User: The target is a Mimiviridae ribosomal-protein-alanine N-acetyltransferase: MRHKKRIRLAKRKDRIEIKELNERCLSENYDMAFFENIIGDKNSFVFEIDSLKVGYIMCDVNGHIVSFAVLEEYRKLGYGRRLLNECYANLKGKKVKQMSLNVRCDNEGAIKLYESFGFVKDYTVEEYYKDKMAAYFMLKSIDYGQKKNLILE

The starting design is a 66-residue minibinder: MLSKEEIKELIEENKDEIEEILKKYGSSKIKNTFIINGYSAIIQAEDGKYFKALFKDGELKKVKPF

Predicted structure:
């Protein structure tokens, strides 16, 4: 049986399911009002298989990824990278200059994914998480139509 | 870990200090506050930028771009 896979812009109606995914997947949990604010920036996406939401990427107007998760049973299938690609393409179309995120310093898998996507570590934030783990702040520049030369303006 | 009410109180108690920090980043006044957990909150400035406030030992520890 074929399963219909789709990545689409998150809408306000998705807020409940995104919050449920956030709570199942991540230790950093946000209230509904925050999700509604970020969804309203129209840079956030959901990954659906048939009607099931299996992941999301929440991104603000500045290209900062505030929350990003894929259900455990769907990890390591490339779906995280597909969400990153969709978010990148949307930000590029809006002429946003960069993407950014924070990641736990002990999350080797996520760090490798982000580095392979072109993020670089910029600085470390000590005691960023409730268990006192530090975060790496990571950046990726977004390029426009001059692919031969990546000029910041 | 602080309760949501305790974090709200700490943000109000430290409002002037928070807004001075926001000013250093080109922002100014607090528009919205979202409680994450017992050690942090998200602060949205009037210009739409987000900041993370971190709390330790019942005090405001750090405010920086989210």

Where does it sit?

Advisor: Its strands and loops face the target's helix around F34 and N37, the strand bearing D60, and loops around Y30 and Y128. Every structure and outcome here comes from computer prediction, with no assay behind it.

User: Take binder N32→D + F34→L + K56→H. N32 has no steady contact, F34 rests on target A33, F34 and N37, and K56 pairs with target E127, near K132. Does the variant retain, exceed or fall short of the start's predicted binding?

Advisor: It is predicted to fall short, with no reliable placement. Losing an aromatic ring against the target helix may matter, though the substitutions cannot be separated.

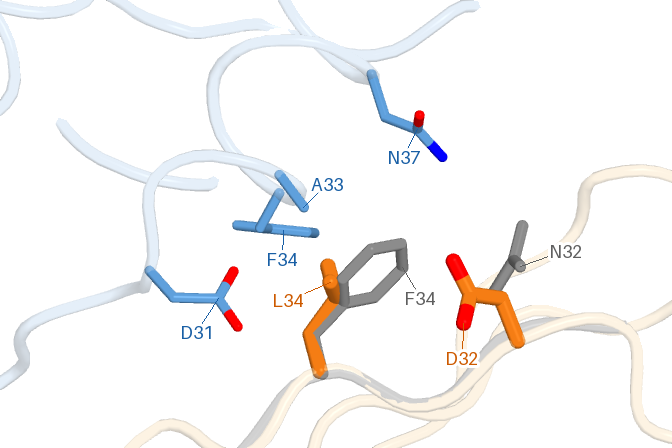
Binder F34→L and N32→D overlaid near target A33, F34 and N37, with old side chains gray, new ones orange and target residues blue. In every panel, a dashed line is a polar contact in that particular model; the text follows the consensus of the predictions, so the two can differ.

User: Characterise F34→Q + Q44→R + F66→Y. Binder F34 lies on the helix and Q44 hydrogen-bonds to target N37. Binder F66 nestles against target Y30, F34 and V66, its backbone bonding to H64 and N102.

Advisor: Predicted binding is impaired and the pose uncertain. Glutamine and tyrosine bring polar groups to largely hydrophobic surfaces, perhaps without partners to repay the loss of water.

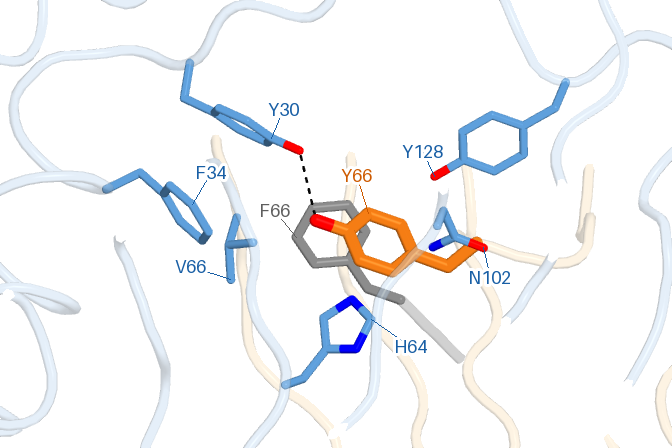
Binder F66→Y near target Y30, F34 and V66.

User: Binder K52 forms a salt bridge with target E28, leans on Y128 and bonds to its backbone. Binder K56 pairs with target E127. Is K52→A + K56→R worse?

Advisor: Yes, it is predicted worse, and no dependable pose emerges. Arginine keeps its charge, so I suspect alanine, which can neither pair with target E28 nor reach as far.

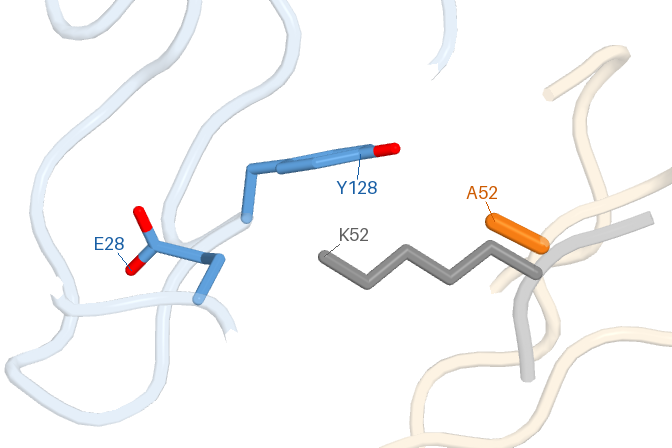
Binder K52→A near target E28 and Y128.

User: Tag F34→A + N37→S + I42→L as better, worse or tie. Binder F34 covers the helix, N37 grazes target E28, and I42 meets target Y30 and F34.

Advisor: Worse, by prediction, with the docking unresolved. Removing the binder's F34 ring is the most drastic change and plausibly leaves a gap.

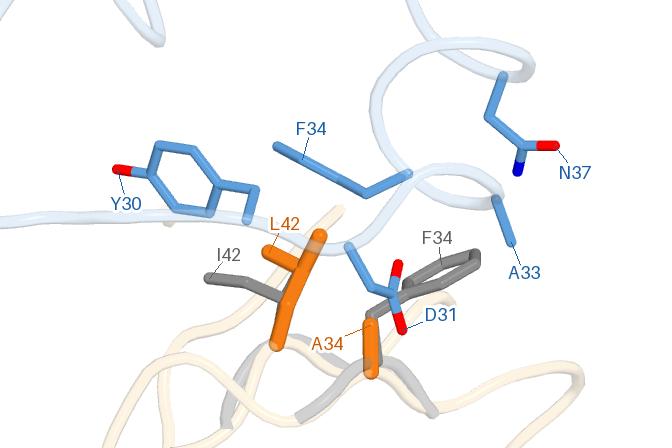
Binder F34→A and I42→L overlaid near target Y30, A33 and F34.

User: Does F34→Q + Y39→L cost anything? Binder F34 sits on the helix. Binder Y39 lies against target Y129 and K130, hydrogen-bonding to E28 and the K130 backbone.

Advisor: Yes, predicted binding drops and the placement is unclear. Both rings go together, but replacing binder F34 is a recurring feature of the losses.

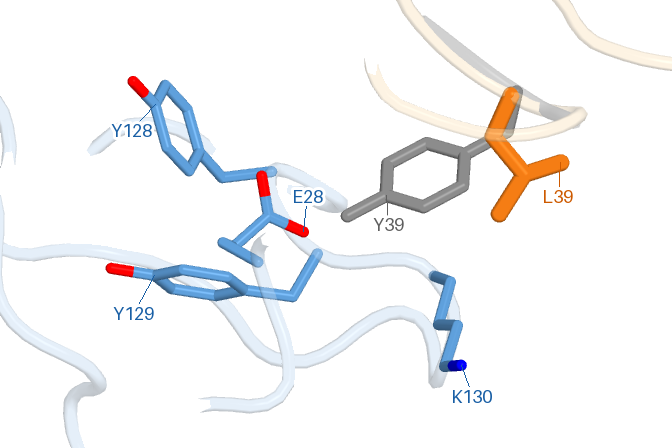
Binder Y39→L overlaid near target E28, Y129 and K130.

User: Binder Y39 has those same loop contacts, and F66 sits among target Y30, F34 and V66. Is Y39→Q + F66→L expected to hold the target more firmly?

Advisor: Yes, more firmly in the prediction, and it becomes the incumbent, carrying both substitutions forward. Binder Q39 makes no lasting contact, so the tyrosine seems dispensable. L66 keeps the hydrophobic contacts, and its backbone now bonds to target N102 and Y128.

Binder K52 leaves target Y128 while binder K64 bonds to that residue's backbone. Binder I36 and D47 gain contacts with target D31 and N62 respectively. Leucine may let the chain's end settle better, but neither substitution is isolated.

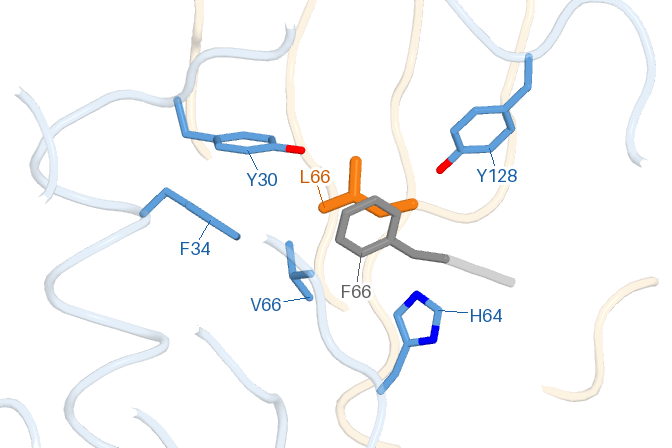
Binder F66→L near target Y30, F34, V66 and Y128.

User: Does F34→G + I42→L + K64→L retain, exceed or fall short of the incumbent? Binder F34 and I42 flank target F34, while binder K64 rests on target Y128 and bonds to its backbone.

Advisor: It falls short in the model, without a trustworthy pose. Glycine offers no side chain to pack and tends to destabilise strands, making it the likeliest cause.

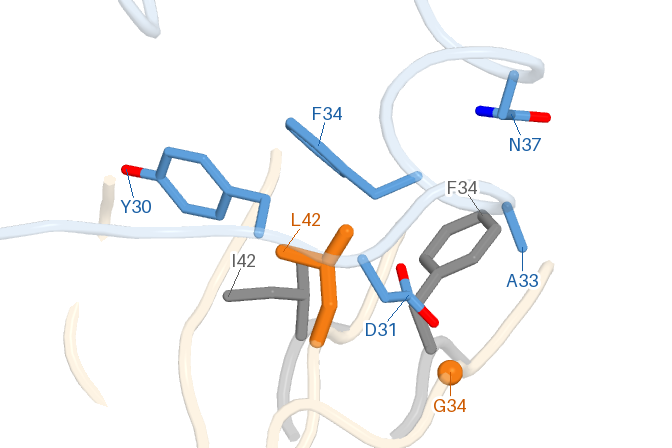
Binder F34→G and I42→L overlaid near target Y30, A33 and F34.

User: Characterise I42→K + Y50→W. Binder I42 touches target Y30 and F34. Binder Y50 lies against target F34, I38 and D60 and hydrogen-bonds to N37.

Advisor: Predicted binding is severely impaired, and the arrangement is uncertain. Lysine would put a charge in an aromatic patch, while tryptophan adds bulk and loses the hydroxyl. Either could be responsible.

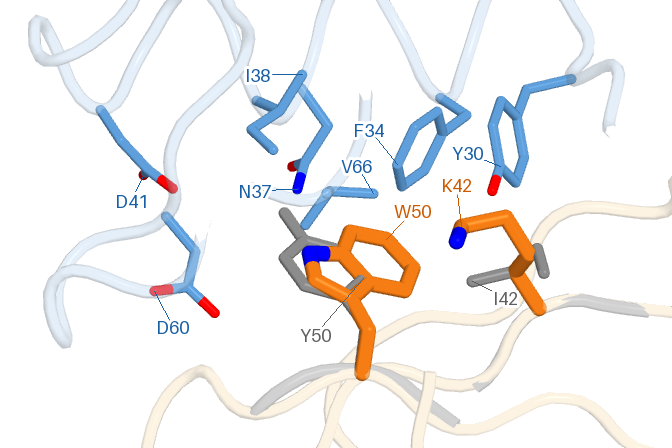
Binder Y50→W and I42→K overlaid near target Y30, F34, N37 and I38.

User: Is N32→S + F34→L + P65→S worse? Binder N32 brushes target N37, F34 covers the helix, and the P65 backbone bonds to target Y128.

Advisor: Yes, far worse as computed, with no settled pose. Leucine may cover the helix poorly, and losing proline could loosen the binder's tail.

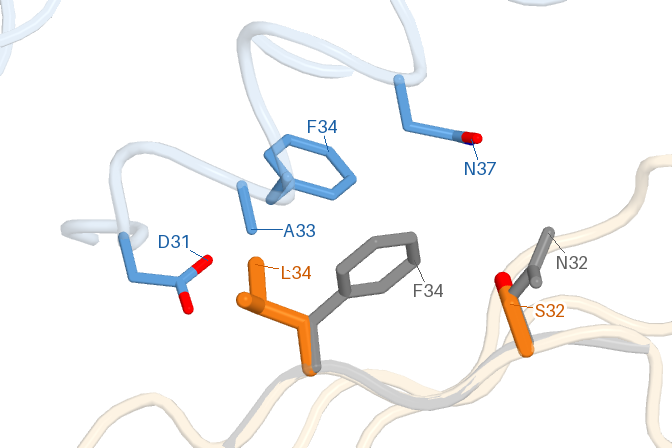
Binder F34→L and N32→S overlaid near target A33, F34 and N37.

User: Better, worse or tie for K52→M + L66→A? Binder K52 pairs with target E28, and L66 contacts target Y30, F34 and V66.

Advisor: Worse is the prediction, and the binder cannot be placed reliably. Methionine has roughly lysine's length without its charge, so the missing salt bridge is a candidate, although position 66 shrinks too.

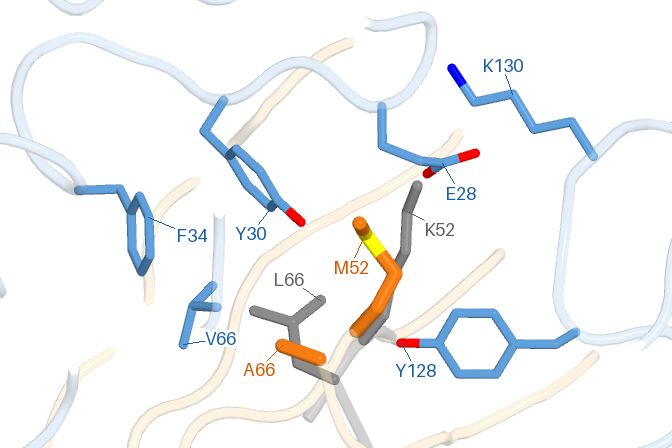
Binder L66→A and K52→M near target E28, Y30, F34 and V66.

User: Does F34→V + G48→P + P65→N cost us any predicted binding? Binder F34 meets the helix, G48 skims target D60, V61 and N62, and P65 makes its backbone bond to target Y128.

Advisor: Yes, a large predicted loss, with the pose in doubt. Valine suits strands but covers less surface than phenylalanine, and proline may not adopt the backbone shape glycine allows.

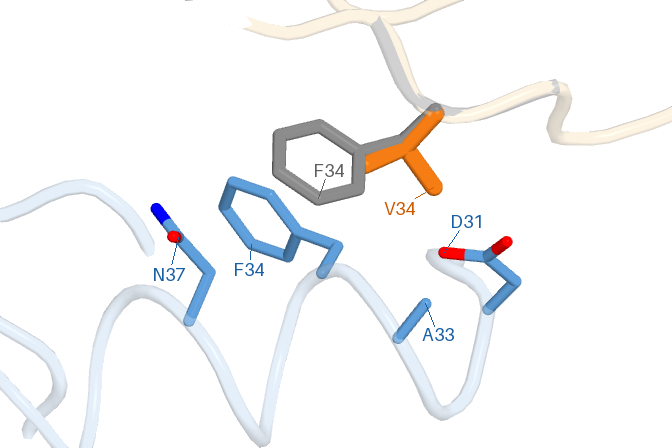
Binder F34→V overlaid near target A33, F34 and N37.

User: Does Y50→W + L66→Y give a firmer modelled grip? Binder Y50 contacts target F34, N37, I38 and D60, and L66 contacts target Y30, F34 and V66.

Advisor: No, it is expected to bind much less firmly, and no convincing complex forms. Both residues grow beside target F34, so crowding is plausible.

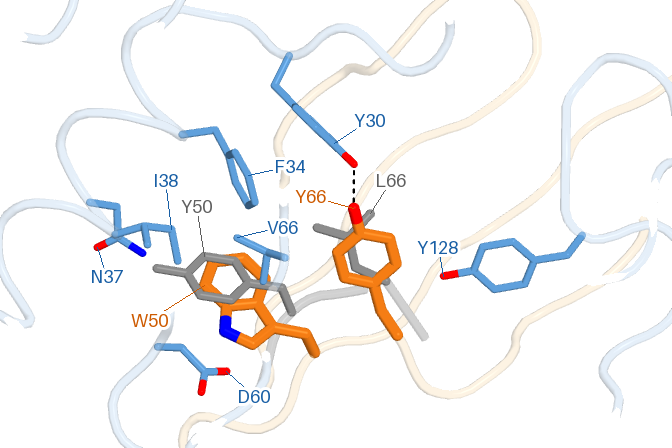
Binder L66→Y and Y50→W near target Y30, F34, I38 and V66.

User: How does D47→N + K49→Q + K64→V compare with the incumbent? The binder's D47 backbone bonds to target N62, K49 grazes target D60 and N62, and K64 rests on and bonds to target Y128.

Advisor: It exceeds it by a wide predicted margin, so all three substitutions pass into the new incumbent. Binder Q49 lies against target N62 and hydrogen-bonds to it, N47 only brushes target V61 and N62, and V64 sits on target V125 and Y128.

Binder Y50 gains a backbone bond to target D60, and K52 returns to target Y128. Binder I36 leaves target D31, and P65 loses its bond to target Y128. A neutral amide and a compact, strand-favoring valine may fit better than two lysines, but the credit belongs to the set.

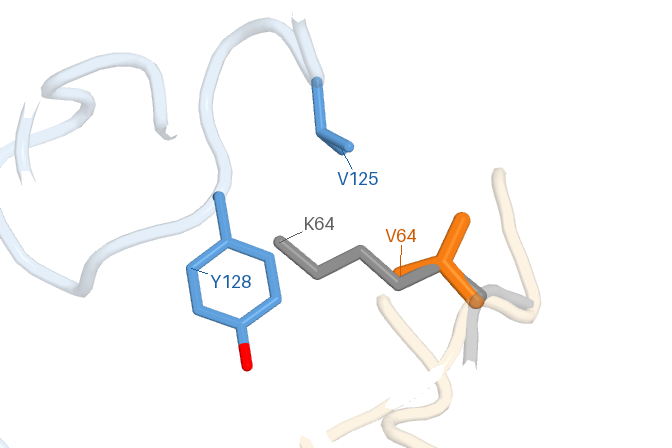
Binder K64→V overlaid near target V125 and Y128.

User: Characterise I18→V + L22→F + I42→A. Binder I18 and L22, in its helix, have no regular target contact. I42 touches target Y30 and F34.

Advisor: Predicted binding is essentially unchanged, so the incumbent stays. Binder A42 loses target Y30 but still touches F34, and binder Y50 adds a bond to the target's I38 backbone. Position 42 apparently needs little bulk.

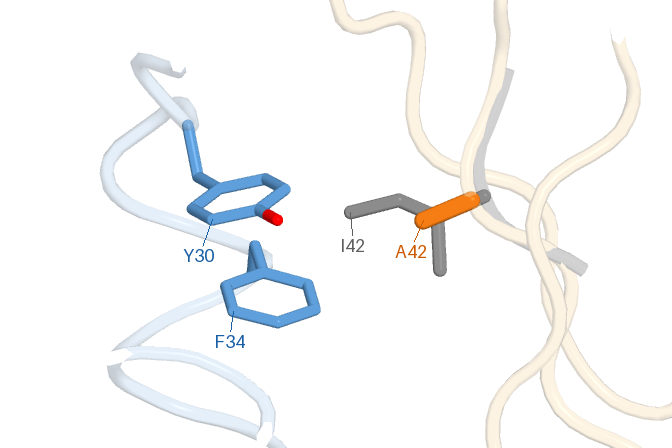
Binder I42→A near target Y30 and F34.

User: Is L22→F + S40→A + K61→E worse? None of these binder residues contacts the target consistently.

Advisor: Yes, the model finds it worse. Binder E61 pairs with target K132 but also approaches the like-charged E127. Binder F34 and I35 gain contacts with target D31, while Q49 loses its packing on target N62 and Y50 loses its hold on target D60. Those losses or the repulsion may outweigh the new salt bridge.

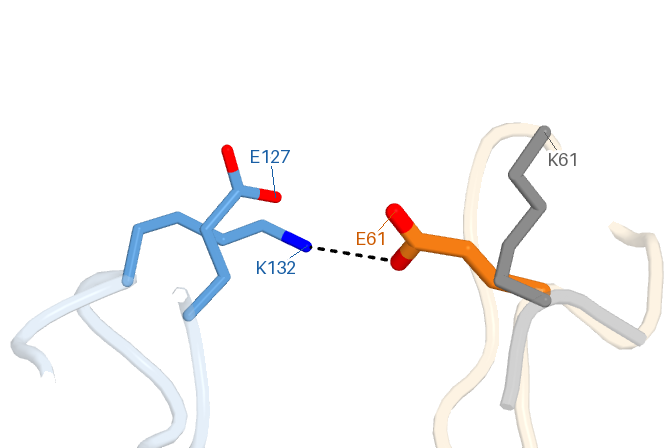
Binder K61→E overlaid near target E127 and K132.

User: Tag K4→A + S28→K + S40→A. These binder residues also lack steady target contacts.

Advisor: Worse, as modelled. The replacements make no steady contact either. Binder I35 and N37 gain backbone bonds to target D31 and N29, but Q49 and L54 stop packing on target N62 and Y128, and Y50 loses its bond to target D60. The contacts do not explain how this arises. S40→A recurs from the previous round, though never alone.

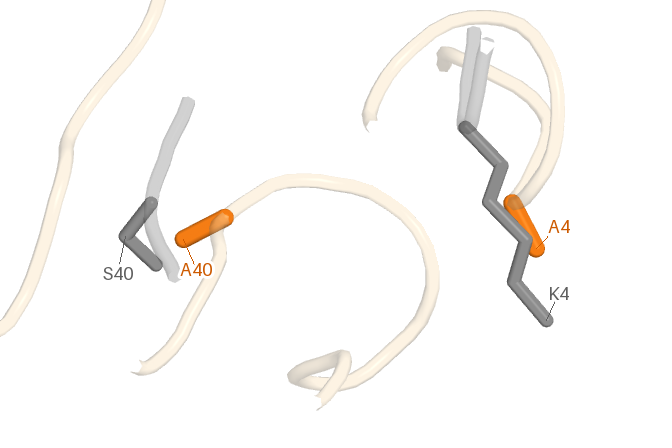
Binder K4→A and S40→A, with no target residue close enough to draw.

User: Does F34→L + L54→E + L66→M cost anything? Binder F34 covers the helix, L54 leans on target Y128, and L66 contacts target Y30, F34 and V66.

Advisor: Yes, predicted binding falls sharply and the pose is unresolved. Methionine is a mild change, so the missing ring or a new charge beside target Y128 seems likelier to matter.

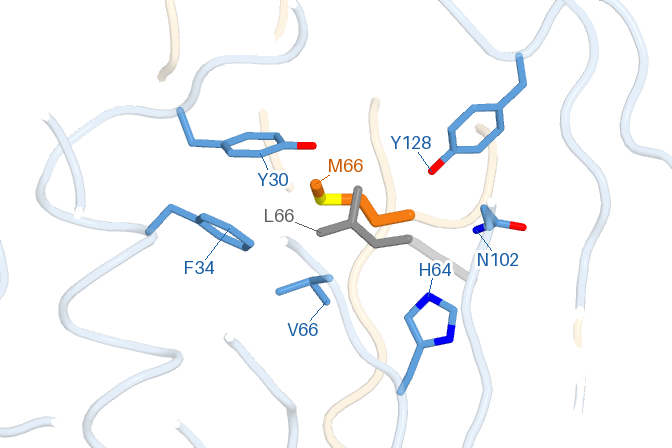
Binder L66→M near target Y30, F34 and V66.

User: Is Y50→R + K62→P + L66→I predicted to bind more firmly? Binder Y50 contacts target F34, N37, I38 and D60, K62 bonds to the target's E126 backbone, and L66 occupies the hydrophobic patch.

Advisor: No, far less firmly by prediction, with no credible placement. Arginine puts charge against target F34 and I38, and proline lacks the backbone NH used in strand pairing. Either might be disruptive.

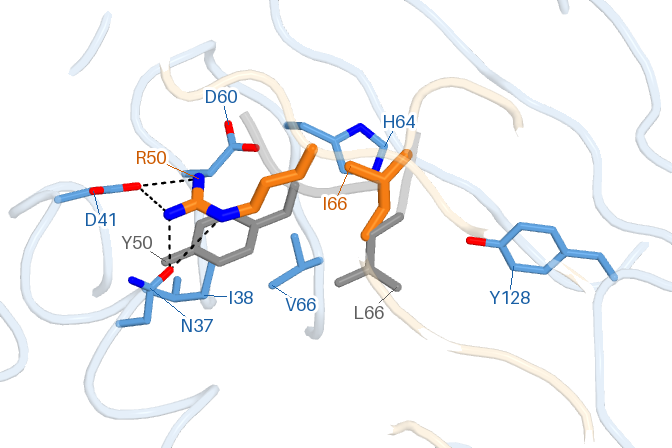
Binder L66→I and Y50→R near target N37, I38, D60 and V66.

User: Does V64→S + P65→Y + L66→A retain, exceed or fall short? Binder V64 touches target V125 and Y128, P65 touches target H64 and F137, and L66 touches target Y30, F34 and V66. The backbones of binder P65 and L66 bond to target N102, with L66 also reaching Y128.

Advisor: It roughly retains predicted binding, leaving the incumbent in place. Binder S64 only skims its neighbors and A66 packs on target V66 alone, but the backbone bonds persist. Y65 keeps proline's contacts and adds a backbone bond to target Y128.

Binder I35 and N37 gain backbone bonds, while L54 leaves target Y128 and K56 loses target E127. The new bonds may offset the lost contacts. Tolerance of alanine here also casts suspicion on K52→M in its earlier pairing, though the backgrounds differ.

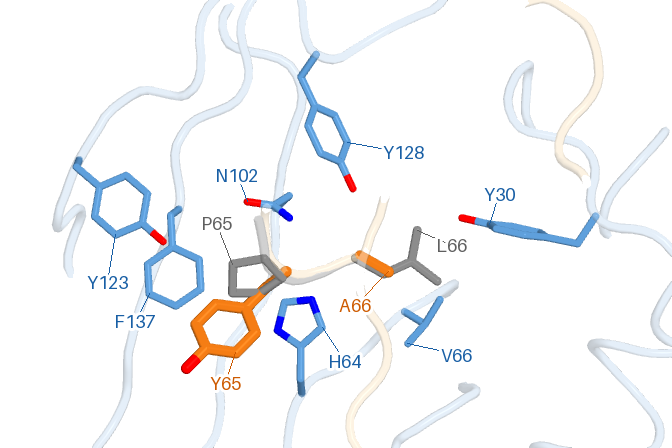
Binder L66→A and P65→Y near target H64, V66, N102, Y128 and F137.

User: Which design is best overall, and what does this target want?

Advisor: The best carries Y39→Q + D47→N + K49→Q + K64→V + F66→L: MLSKEEIKELIEENKDEIEEILKKYGSSKIKNTFIINGQSAIIQAENGQYFKALFKDGELKKVVPL

It has a confidently modelled interface and is predicted to bind far better than the start.

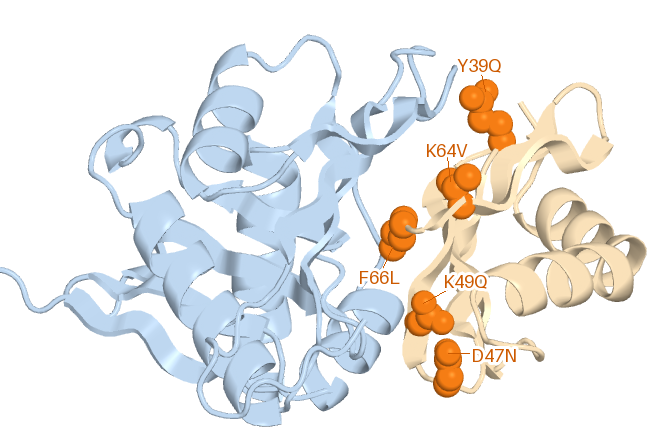
The final complex, with the target pale blue, the binder pale orange and changed side chains as orange spheres.

The predictions favor phenylalanine at binder 34 and tyrosine at 50 against the target helix, and lysine at 52 facing target E28. Every variant replacing one of these fares worse, though always alongside other substitutions. They also favor a neutral amide at binder 49 beside target N62, valine at 64 over target V125 and Y128, and leucine at 66 with its backbone bonded to target N102 and Y128. Binder 39 needs no ring, and 42, 64 and 66 can shrink in some combinations.

They argue against charge at binder 42, 50 or 54, tryptophan at 50, tyrosine at 66, and new prolines in the strands. Even substitutions without direct target contact can lower predicted binding.